The target is rubrerythrin from Methanopyri.

Target sequence: MDFEEYLEKWFKGETTEVGIYMAMAIVAREQGYPEVCDLLEQIAMDEARHAAAAALIAGKVENSLEGLIEKMEEMIEGEKNAYETRMDEADHHSDELDDEIITLLKATAYDEKHHRKMLKAALEKLKE

Starting antibody Fv, with VH and VL each numbered sequentially: VH: EVQLQESGPSLVKPSQTLSLTCSVTGVSIEYDDWNWIRKFPGNKFEYMGYIDFEDETYYNPSLKSRISFTRDTSKNQFYLKLNSVTTEDTATYYCAINGEVIWGAGTTVTVSS VL: DVVMTQSPVSLPVSLGDQASISCRSSQSSLLQALFPNLHWFLQKPGQSPKLLIYKMYIRASGVPDRFSGSGSGTDFTFKISRVEAEDLGVYFCFQEIYPRVTFGGGTKLEIK

Predicted structure:
């Protein structure tokens, strides 16, 4: 395996583990183990930092102000697409899914919309 | 400092339209979601809905046929209209910013003949 | 529909006592765990609501450390470790899960 291929596997592995450790933390809290929940959240944050290291080495975000701005502009469009797609999927499956799942899809989509707003505001500050 | 100030009539007759203004200072309403909330006599709050930074609205289903929100970014204001009011709409009306959970001081509206 | 049940309705205390206020949400425990958007505020007569605890645990700016929040599943607790005279008023919880905001019925903190 060449290093570029390993680097991509490393990045994807770390990002997957962030989600899994956060899900484990939710389960730990629901089962009445808040200290285990806190531990799992700490591990998830370590995995997120490892994913960031892999992303920077791979050049997924150029380490410069200009690179940050370019990535933020890309993510603004990504957040818009994520919002629209998830809202459409929630509506498309509304008859077959429990109200809880529909609510979860829509609530997470709404977070994506707010992330887009936050990114736009931050971009304006950086471009001054 | 971010501040929100409600203004409008203190007395409205039944069947009329209630119109309220929220004036915002310290932050631009181009960014964030802008909420209306009312408090009935007896300490009962009701969320009325929001208008967001892209002029999309959510209205509480209990009010959907009677309520509308708009905003004017040049004046840094957002607005509530509630049609066909009854005495059950007597309340203190608040505006609030969603992202910071900051509330205005409230304005009391009485619906009475 | 989501219902927030807040108790007690009235909480008489002596100054210096600990106070404890409960809220329970009819929302699913999964949604609550994913969106821990439960907040606590105080309202005194003629004043705007003052945010005390944000997202279950986080004290708002300028709020003393004698105020705290906690929760498990769909049950939430707000505590004052030592009640002071300026703490008197009506406390509310509220939950924000898109697109709804649902309020508790309030707890009046008052002197015995």
């Amino acid at each position: 395996m060449d290093f570029e291929e390993y680097l991509e596997k490393w990045f994807k592995g770390e990002t997957t583990e962030v989600g899994i450790y956060m899900a484990m933390a939710i389960v730990a809290r629901e089962q009445g183990y808040p200290e285990v929940c806190d531990l799992l959240e700490q591990i998830a944050m370590d995995e997120a930092r490892h994913a960031a290291a892999a992303a920077l080495i791979a050049g997924k975000v150029e380490n410069s102000l200009e690179g940050l701005i370019e990535k933020m502009e890309e993510m603004i469009e990504g957040e818009k697409n994520a919002y629209e797609t998830r809202m459409d999927e929630a509506d498309h499956h509304s008859d077959e899914l429990d109200d809880e799942i529909i609510t979860l899809l829509k609530a997470t989509a709404y977070d994506e919309k707010h992330h887009r707003k936050m990114l736009k505001a931050a971009l304006e500050k950086l471009k001054e | 400092e971010v501040q929100l100030q409600e203004s409008g009539p203190s007395l409205v007759k039944p069947s009329q339209t209630l119109s309220l203004t929220c004036s915002v200072t310290g932050v631009s309403i181009e960014y964030d979601d802008w909420n209306w909330i009312r408090k009935f006599p007896g300490n009962k709050f009701e969320y009325m809905g929001y208008i967001d930074f892209e002029d999309e609205t959510y209205y509480n289903p209990s009010l959907k046929s009677r309520i509308s929100f708009t905003r004017d970014t040049s004046k840094n204001q957002f607005y509530l209209k509630l049609n066909s009011v009854t005495t059950e709409d007597t309340a203190t009306y608040y505006c609030a910013i969603n992202g910071e959970v900051i509330w205005g001081a409230g304005t009391t509206v009485t619906v009475s003949s | 529909d989501v219902v927030m049940t807040q108790s007690p309705v009235s909480l008489p205390v002596s100054l210096g006592d600990q106070a404890s206020i409960s809220c329970r949400s009819s929302q699913s425990s999964l949604l609550q765990a994913l969106f821990p958007n439960l907040h606590w505020f105080l309202q005194k007569p003629g004043q705007s609501p003052k945010l005390l605890i944000y997202k279950m645990y986080i004290r708002a700016s300028g709020v003393p450390d004698r105020f705290s929040g906690s929760g498990s599943g769909t049950d939430f607790t707000f505590k004052i470790s030592r009640v002071e005279a300026e703490d008197l008023g009506v406390y509310f919880c509220f939950q924000e899960i898109y697109p709804r905001v649902t309020f508790g019925g309030g707890t009046k903190l008052e002197i015995k």

Every structure and binding outcome described here is computed rather than measured.

## Mutant 1

Introduced together, VH D32T, Y50F and E54L and VL S28G give a predicted affinity far below that of the starting design, our first reference. There, VH D32 and E54 form salt bridges with target K117 and R116, VH Y50 rests against target Y110, and VL S28 hydrogen-bonds to target E100. The mutant has no reliable pose, plausibly because it removes charges that complement a basic surface.

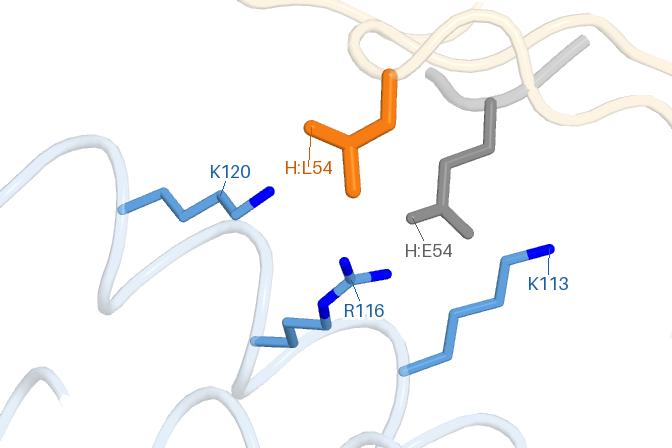
VH E54L near target K113, R116 and K120, with the old side chain gray, the new one orange and target residues blue. In every panel, a dashed line is a polar contact in that particular model; the text follows the consensus of the predictions, so the two can differ.

## Mutant 2

What VH Y50I and E56Y with VL S28N and F35I do is sharply reduce predicted binding. In the reference, VL F35 lies against target A107 and T108, while VH E56 only grazes target Y83. Isoleucine may not replace the flat rings at VL 35 and VH 50, but no dependable pose shows this.

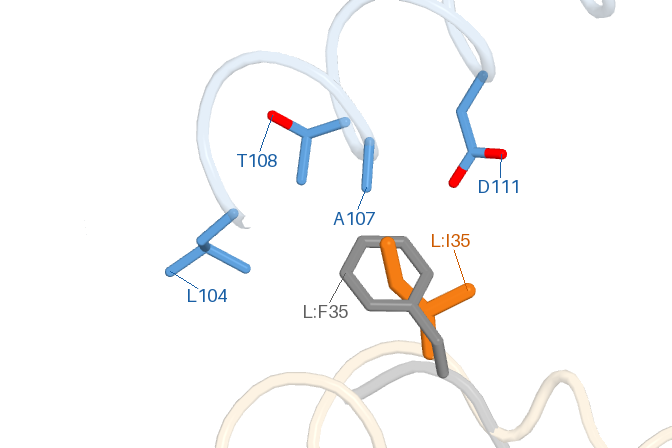
VL F35I beside target L104, A107, T108 and D111.

## Mutant 3

Bearing VH D32Q and E56M and VL F35V, the binder is predicted to bind far less strongly and cannot be placed with confidence. Glutamine lacks the charge for target K117, and valine is probably too short to cover target A107 and T108.

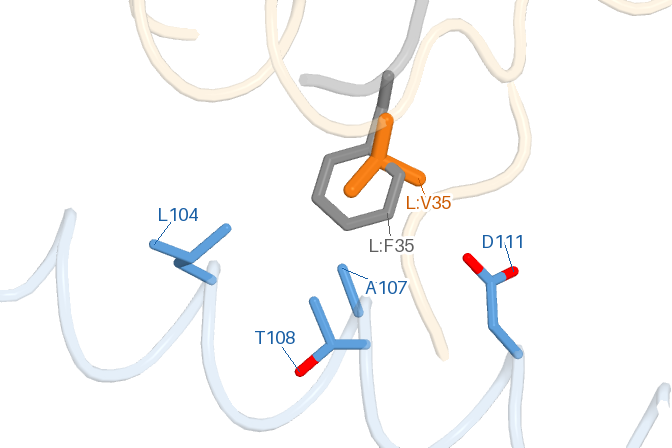
VL F35V beside target L104, A107, T108 and D111.

## Mutant 4

It would seem that VH D32E and D33E with VL Y57L and Y98L leave predicted affinity much lower. In the reference, VH D33 hydrogen-bonds to target Y110 and H114, and VL Y98 covers target K106, A107 and Y110. No clear pose emerges despite the conserved charges, so side-chain length or the missing VL Y98 ring may matter.

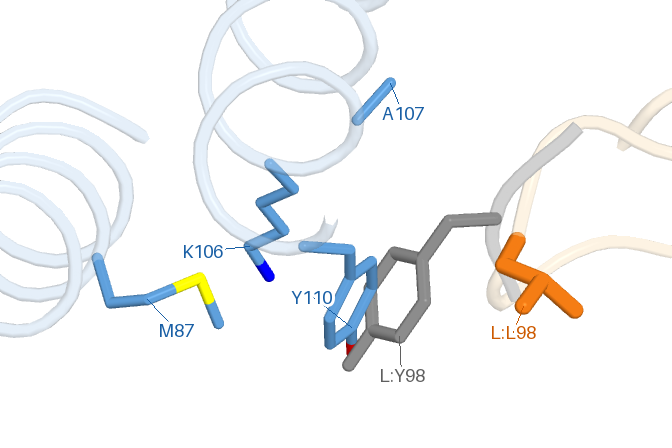
VL Y98L among target M87, K106, A107 and Y110.

## Mutant 5

With VH Y50E, D52N and F53L and VL F35I, the prediction is a large regression, without a trustworthy pose. The changes remove aromatic rings, including VH F53 against target K113 and K117, and neutralize VH D52, the salt-bridge partner of target K113. Any of these could be responsible.

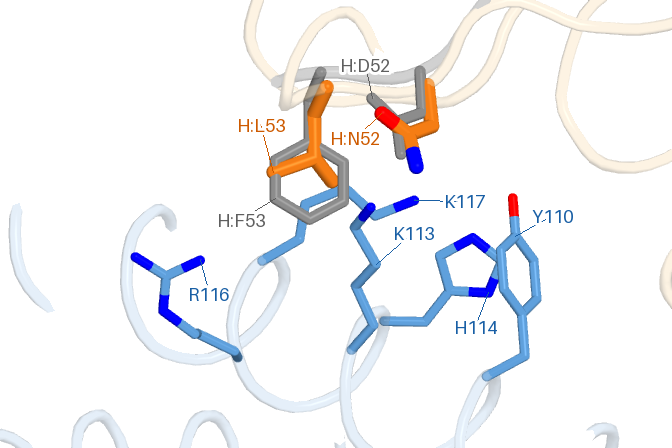
VH F53L and D52N, laid onto the earlier design's pose, near target Y110, K113, H114, R116 and K117.

## Mutant 6

Introduced into VL, L30R, L31I and P99D give an improved predicted affinity. VL L30 only brushed target E100, whereas arginine forms a salt bridge with target E30, a likely source of the gain. VL I31 keeps leucine's packing on target E100, T103 and L104, and VL D99 grazes target Y110. VL Y98 also reaches target T103, though VH D33 loses its hydrogen bonds. This becomes the reference.

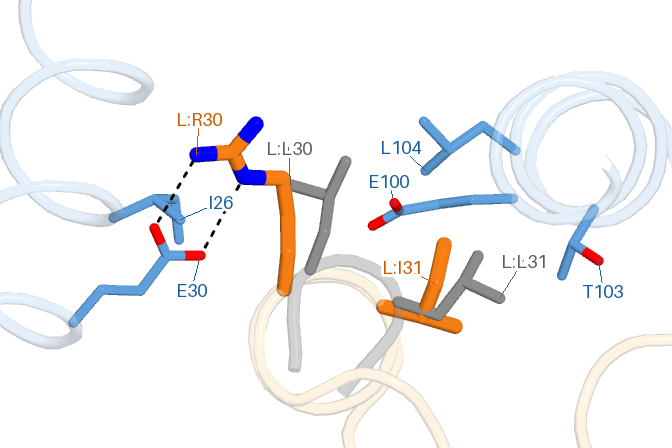
VL L31I and L30R with target I26, E30, E100, T103 and L104.

## Mutant 7

What VL S28G, I97V and R100T do is reduce predicted binding. Glycine cannot hydrogen-bond to target E100 as serine did, and threonine loses VL R100's salt bridge to target D99 and hydrogen bond to target T103. VL 97 remains marginal, and VH Y50 leaves target Y110. New packing by VL L34 and F35 on target L104 apparently does not compensate.

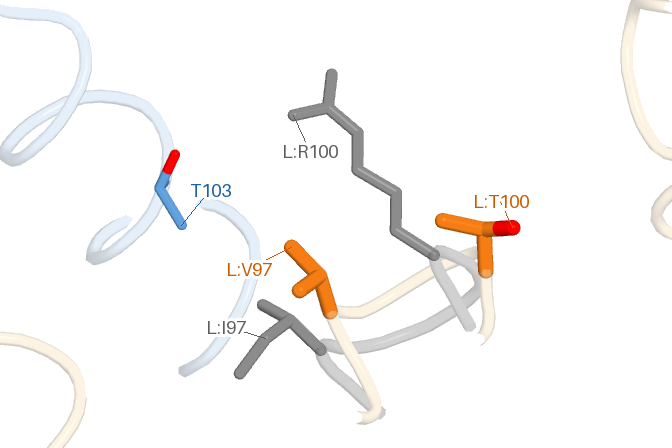
VL R100T and I97V near target T103, with the old binder laid onto the new pose.

## Mutant 8

Bearing VH Y50N and VL L34I and D99E, the binder has about the same predicted strength, and the reference stays. VH 50 loses its packing and hydrogen bond with target Y110, but the longer VL E99 supplies both. VL I34 keeps target I26 and adds target L104. Gains and losses may cancel.

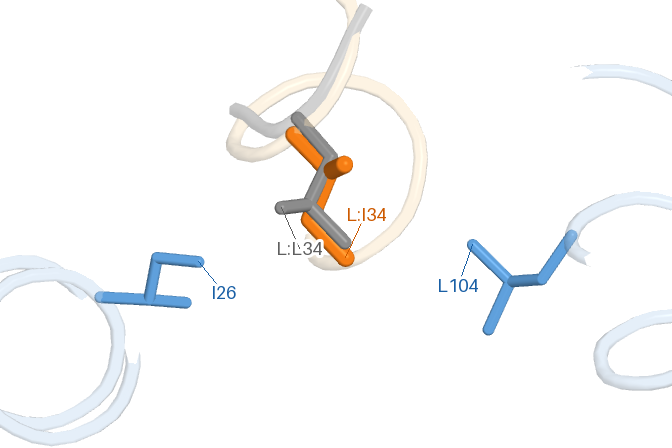
VL L34I beside target I26 and L104.

## Mutant 9

It would seem that VH D52N with VL S28A and Y98N leaves predicted affinity far lower, with no convincing pose. Asparagine offers neither VH D52's charge for target K113 nor VL Y98's broad face for target T103, K106, A107 and Y110. Alanine also lacks the hydroxyl that engaged target E100.

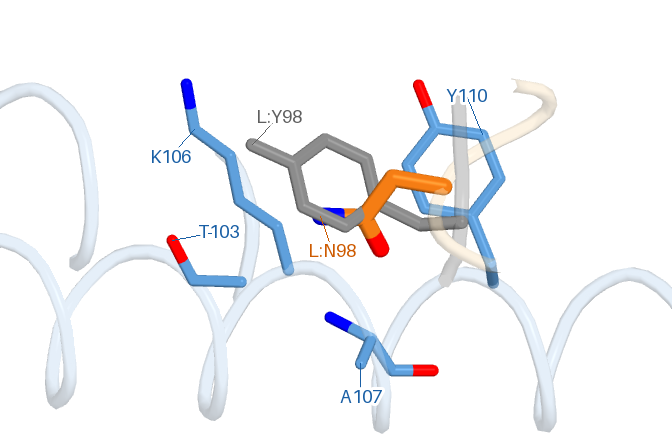
VL Y98N beside target T103, K106, A107 and Y110.

## Mutant 10

With VH Y50M and VL F35M and R100H, the prediction is a regression. VL M35 still packs on target A107 and T108, suggesting that a long hydrophobic chain can fill this spot. However, VH M50 loses target Y110 and VL H100 loses target D99 and T103, despite new VH contacts elsewhere.

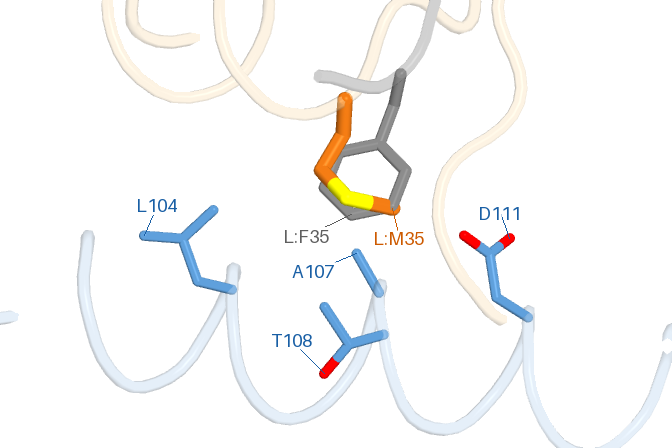
VL F35M beside target L104, A107, T108 and D111.

## Mutant 11

Introduced into VL, S29A, R30K and Y98F give a compromised predicted affinity. VL 29 has no stable contact before or after. Lysine keeps arginine's charge but only skims target E30, perhaps for lack of reach. VL F98 retains target K106, A107 and Y110 but loses T103, hinting that the tyrosine hydroxyl extends the contact.

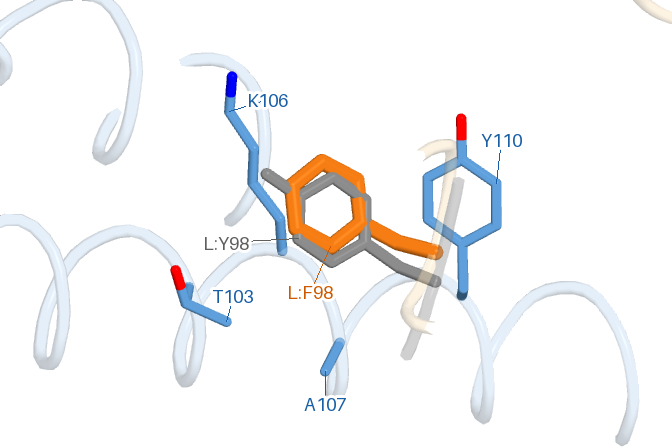
VL Y98F beside target T103, K106, A107 and Y110.

## Mutant 12

What VH F53L with VL Y98D and R100Q does is greatly reduce predicted binding, leaving the pose uncertain. VH F53 had lain against target R116 and K117, and glutamine cannot keep the salt bridge to target D99. A small, charged aspartate is probably a poor substitute for the VL Y98 ring.

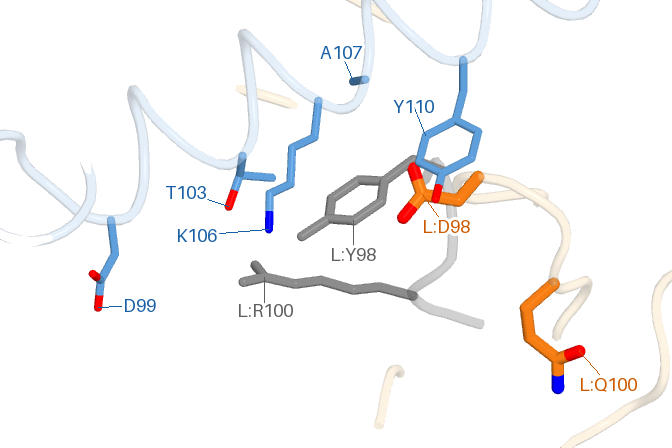
VL Y98D and R100Q near target D99, T103, K106, A107 and Y110.

## Mutant 13

Bearing VH Y58F and N98D and VL A33Q and R100K, the binder is predicted to bind more strongly and becomes the reference. VH 98, previously unengaged, forms a salt bridge with target K117. VL 33 goes from grazing target I26 to packing on I26 and R29, while VH 58 stays out of contact. VL K100 loses target D99 and T103, so those contacts appear dispensable here.

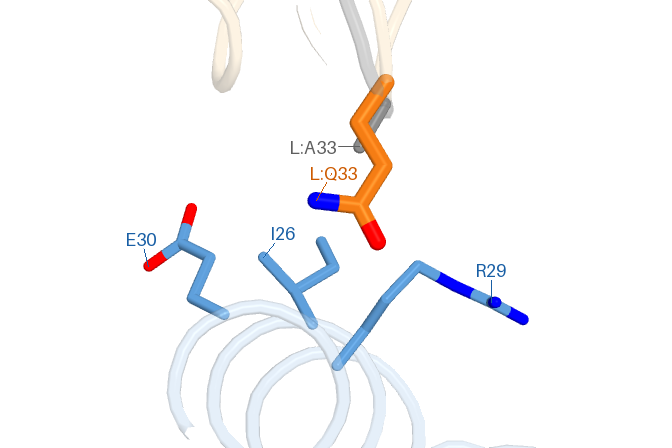
VL A33Q beside target I26, R29 and E30.

## Mutant 14

It would seem that VH Y31A with VL N37P, E96R and D99E leaves predicted affinity lower. VH 31 loses its packing on target E124, and VH D52 its packing on target K113. Yet VL R96 gains packing and a hydrogen bond with target Y110, which VL 99 still touches. The contacts do not settle the cause; proline at the noncontacting VL 37 might strain the loop.

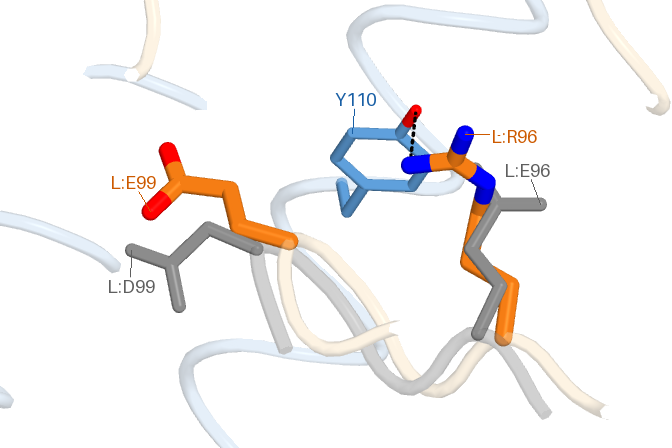
VL D99E and E96R beside target Y110.

## Mutant 15

With VH D32L, F53R and D98E and VL S28T, the prediction is a regression. VH 32 and 98 both lose their salt bridges to target K117, though VH D52 picks one up. VH R53 keeps K117 but loses target R116, and puts positive charge beside a basic patch, a likely penalty. VL 28 remains marginal at target E100.

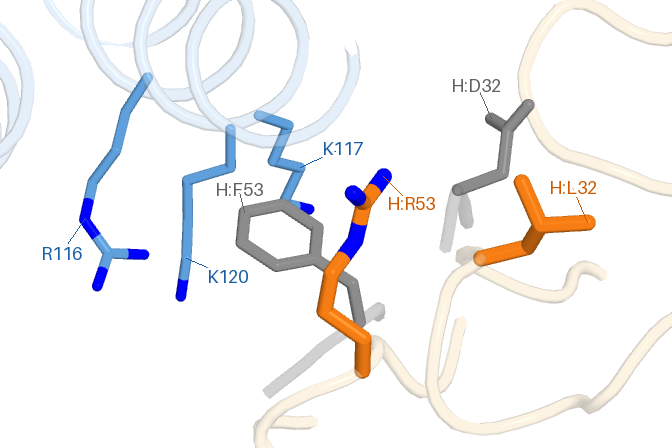
VH F53R and D32L near target R116, K117 and K120.

## Mutant 16

Introduced into VL, S28T, R30S and F35A give a severely compromised predicted affinity and no credible pose. Serine cannot form the salt bridge to target E30, and alanine removes the ring covering target A107, T108 and D111. VL probably loses too much of its hold.

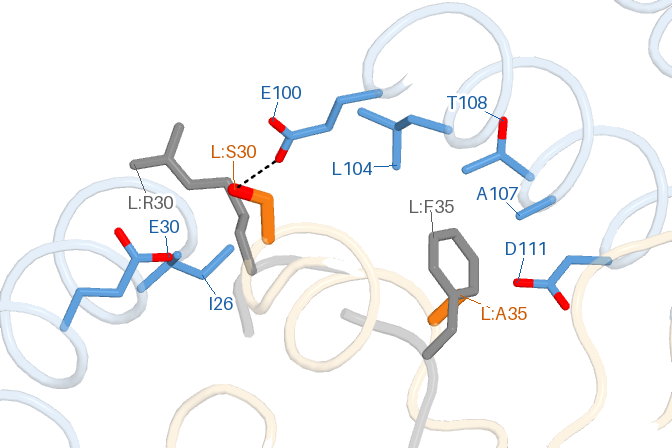
VL F35A and R30S near target I26, E30, E100, L104, A107, T108 and D111.

## Mutant 17

What VH Y31S and E100F with VL S29P and L38I do is boost predicted binding, and the changes are kept. VH 31 trades packing on target E124 for a faint touch on target K117, VH D52 loses its packing on target K113, and the other changed positions make no stable contact. The contacts do not explain the gain, which might reflect loop shape.

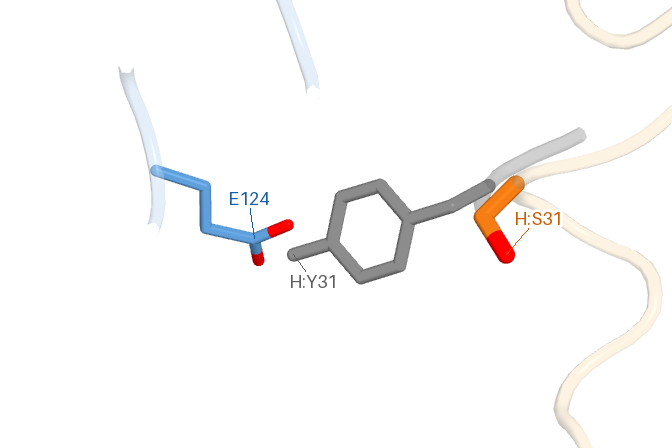
VH Y31S near target E124.

## What the target asks of a binder

Mutant 17 is the best design and also carries the changes of mutants 6 and 13. It is predicted to bind far better than the start, with moderate confidence in the modelled interface.

Final sequence: VH: EVQLQESGPSLVKPSQTLSLTCSVTGVSIESDDWNWIRKFPGNKFEYMGYIDFEDETFYNPSLKSRISFTRDTSKNQFYLKLNSVTTEDTATYYCAIDGFVIWGAGTTVTVSS VL: DVVMTQSPVSLPVSLGDQASISCRSSQSPRIQQLFPNIHWFLQKPGQSPKLLIYKMYIRASGVPDRFSGSGSGTDFTFKISRVEAEDLGVYFCFQEIYDKVTFGGGTKLEIK

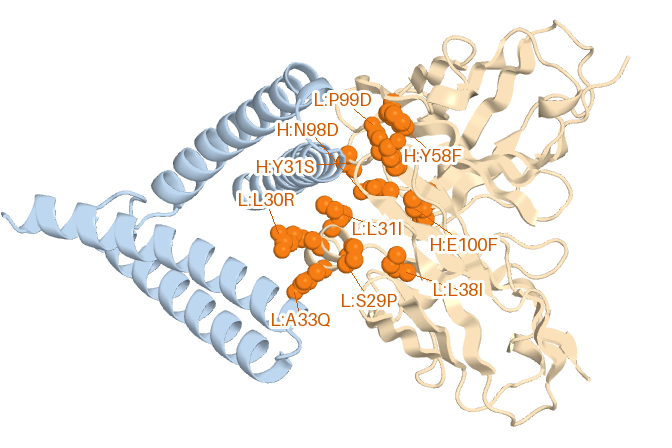
The final complex, with the target pale blue, the binder pale orange and side chains that differ from the start as orange spheres.

The predictions favor acidic VH residues facing the target's basic helical surface: D32, D33 and D98 at K117, D52 at K113, and E54 at R116 and K120. VH F53 adds packing on target K117. VH Y50 engages target Y110, although its loss seems tolerable when VL E99 takes over.

On VL, they favor broad aromatic side chains, F35 and Y98, around target A107, and aliphatic I31 and L34 against target L104 and I26. Around these, VL R30 pairs with target E30, VL Q33 packs on target I26 and R29, and VL S28 hydrogen-bonds to target E100.

They disfavor small or branched replacements at VL 35 and 98, shortening VL R30, and neutralizing the VH acids or adding positive charge among them. Because every mutant combines several changes, these preferences are inferred from patterns, and none is isolated.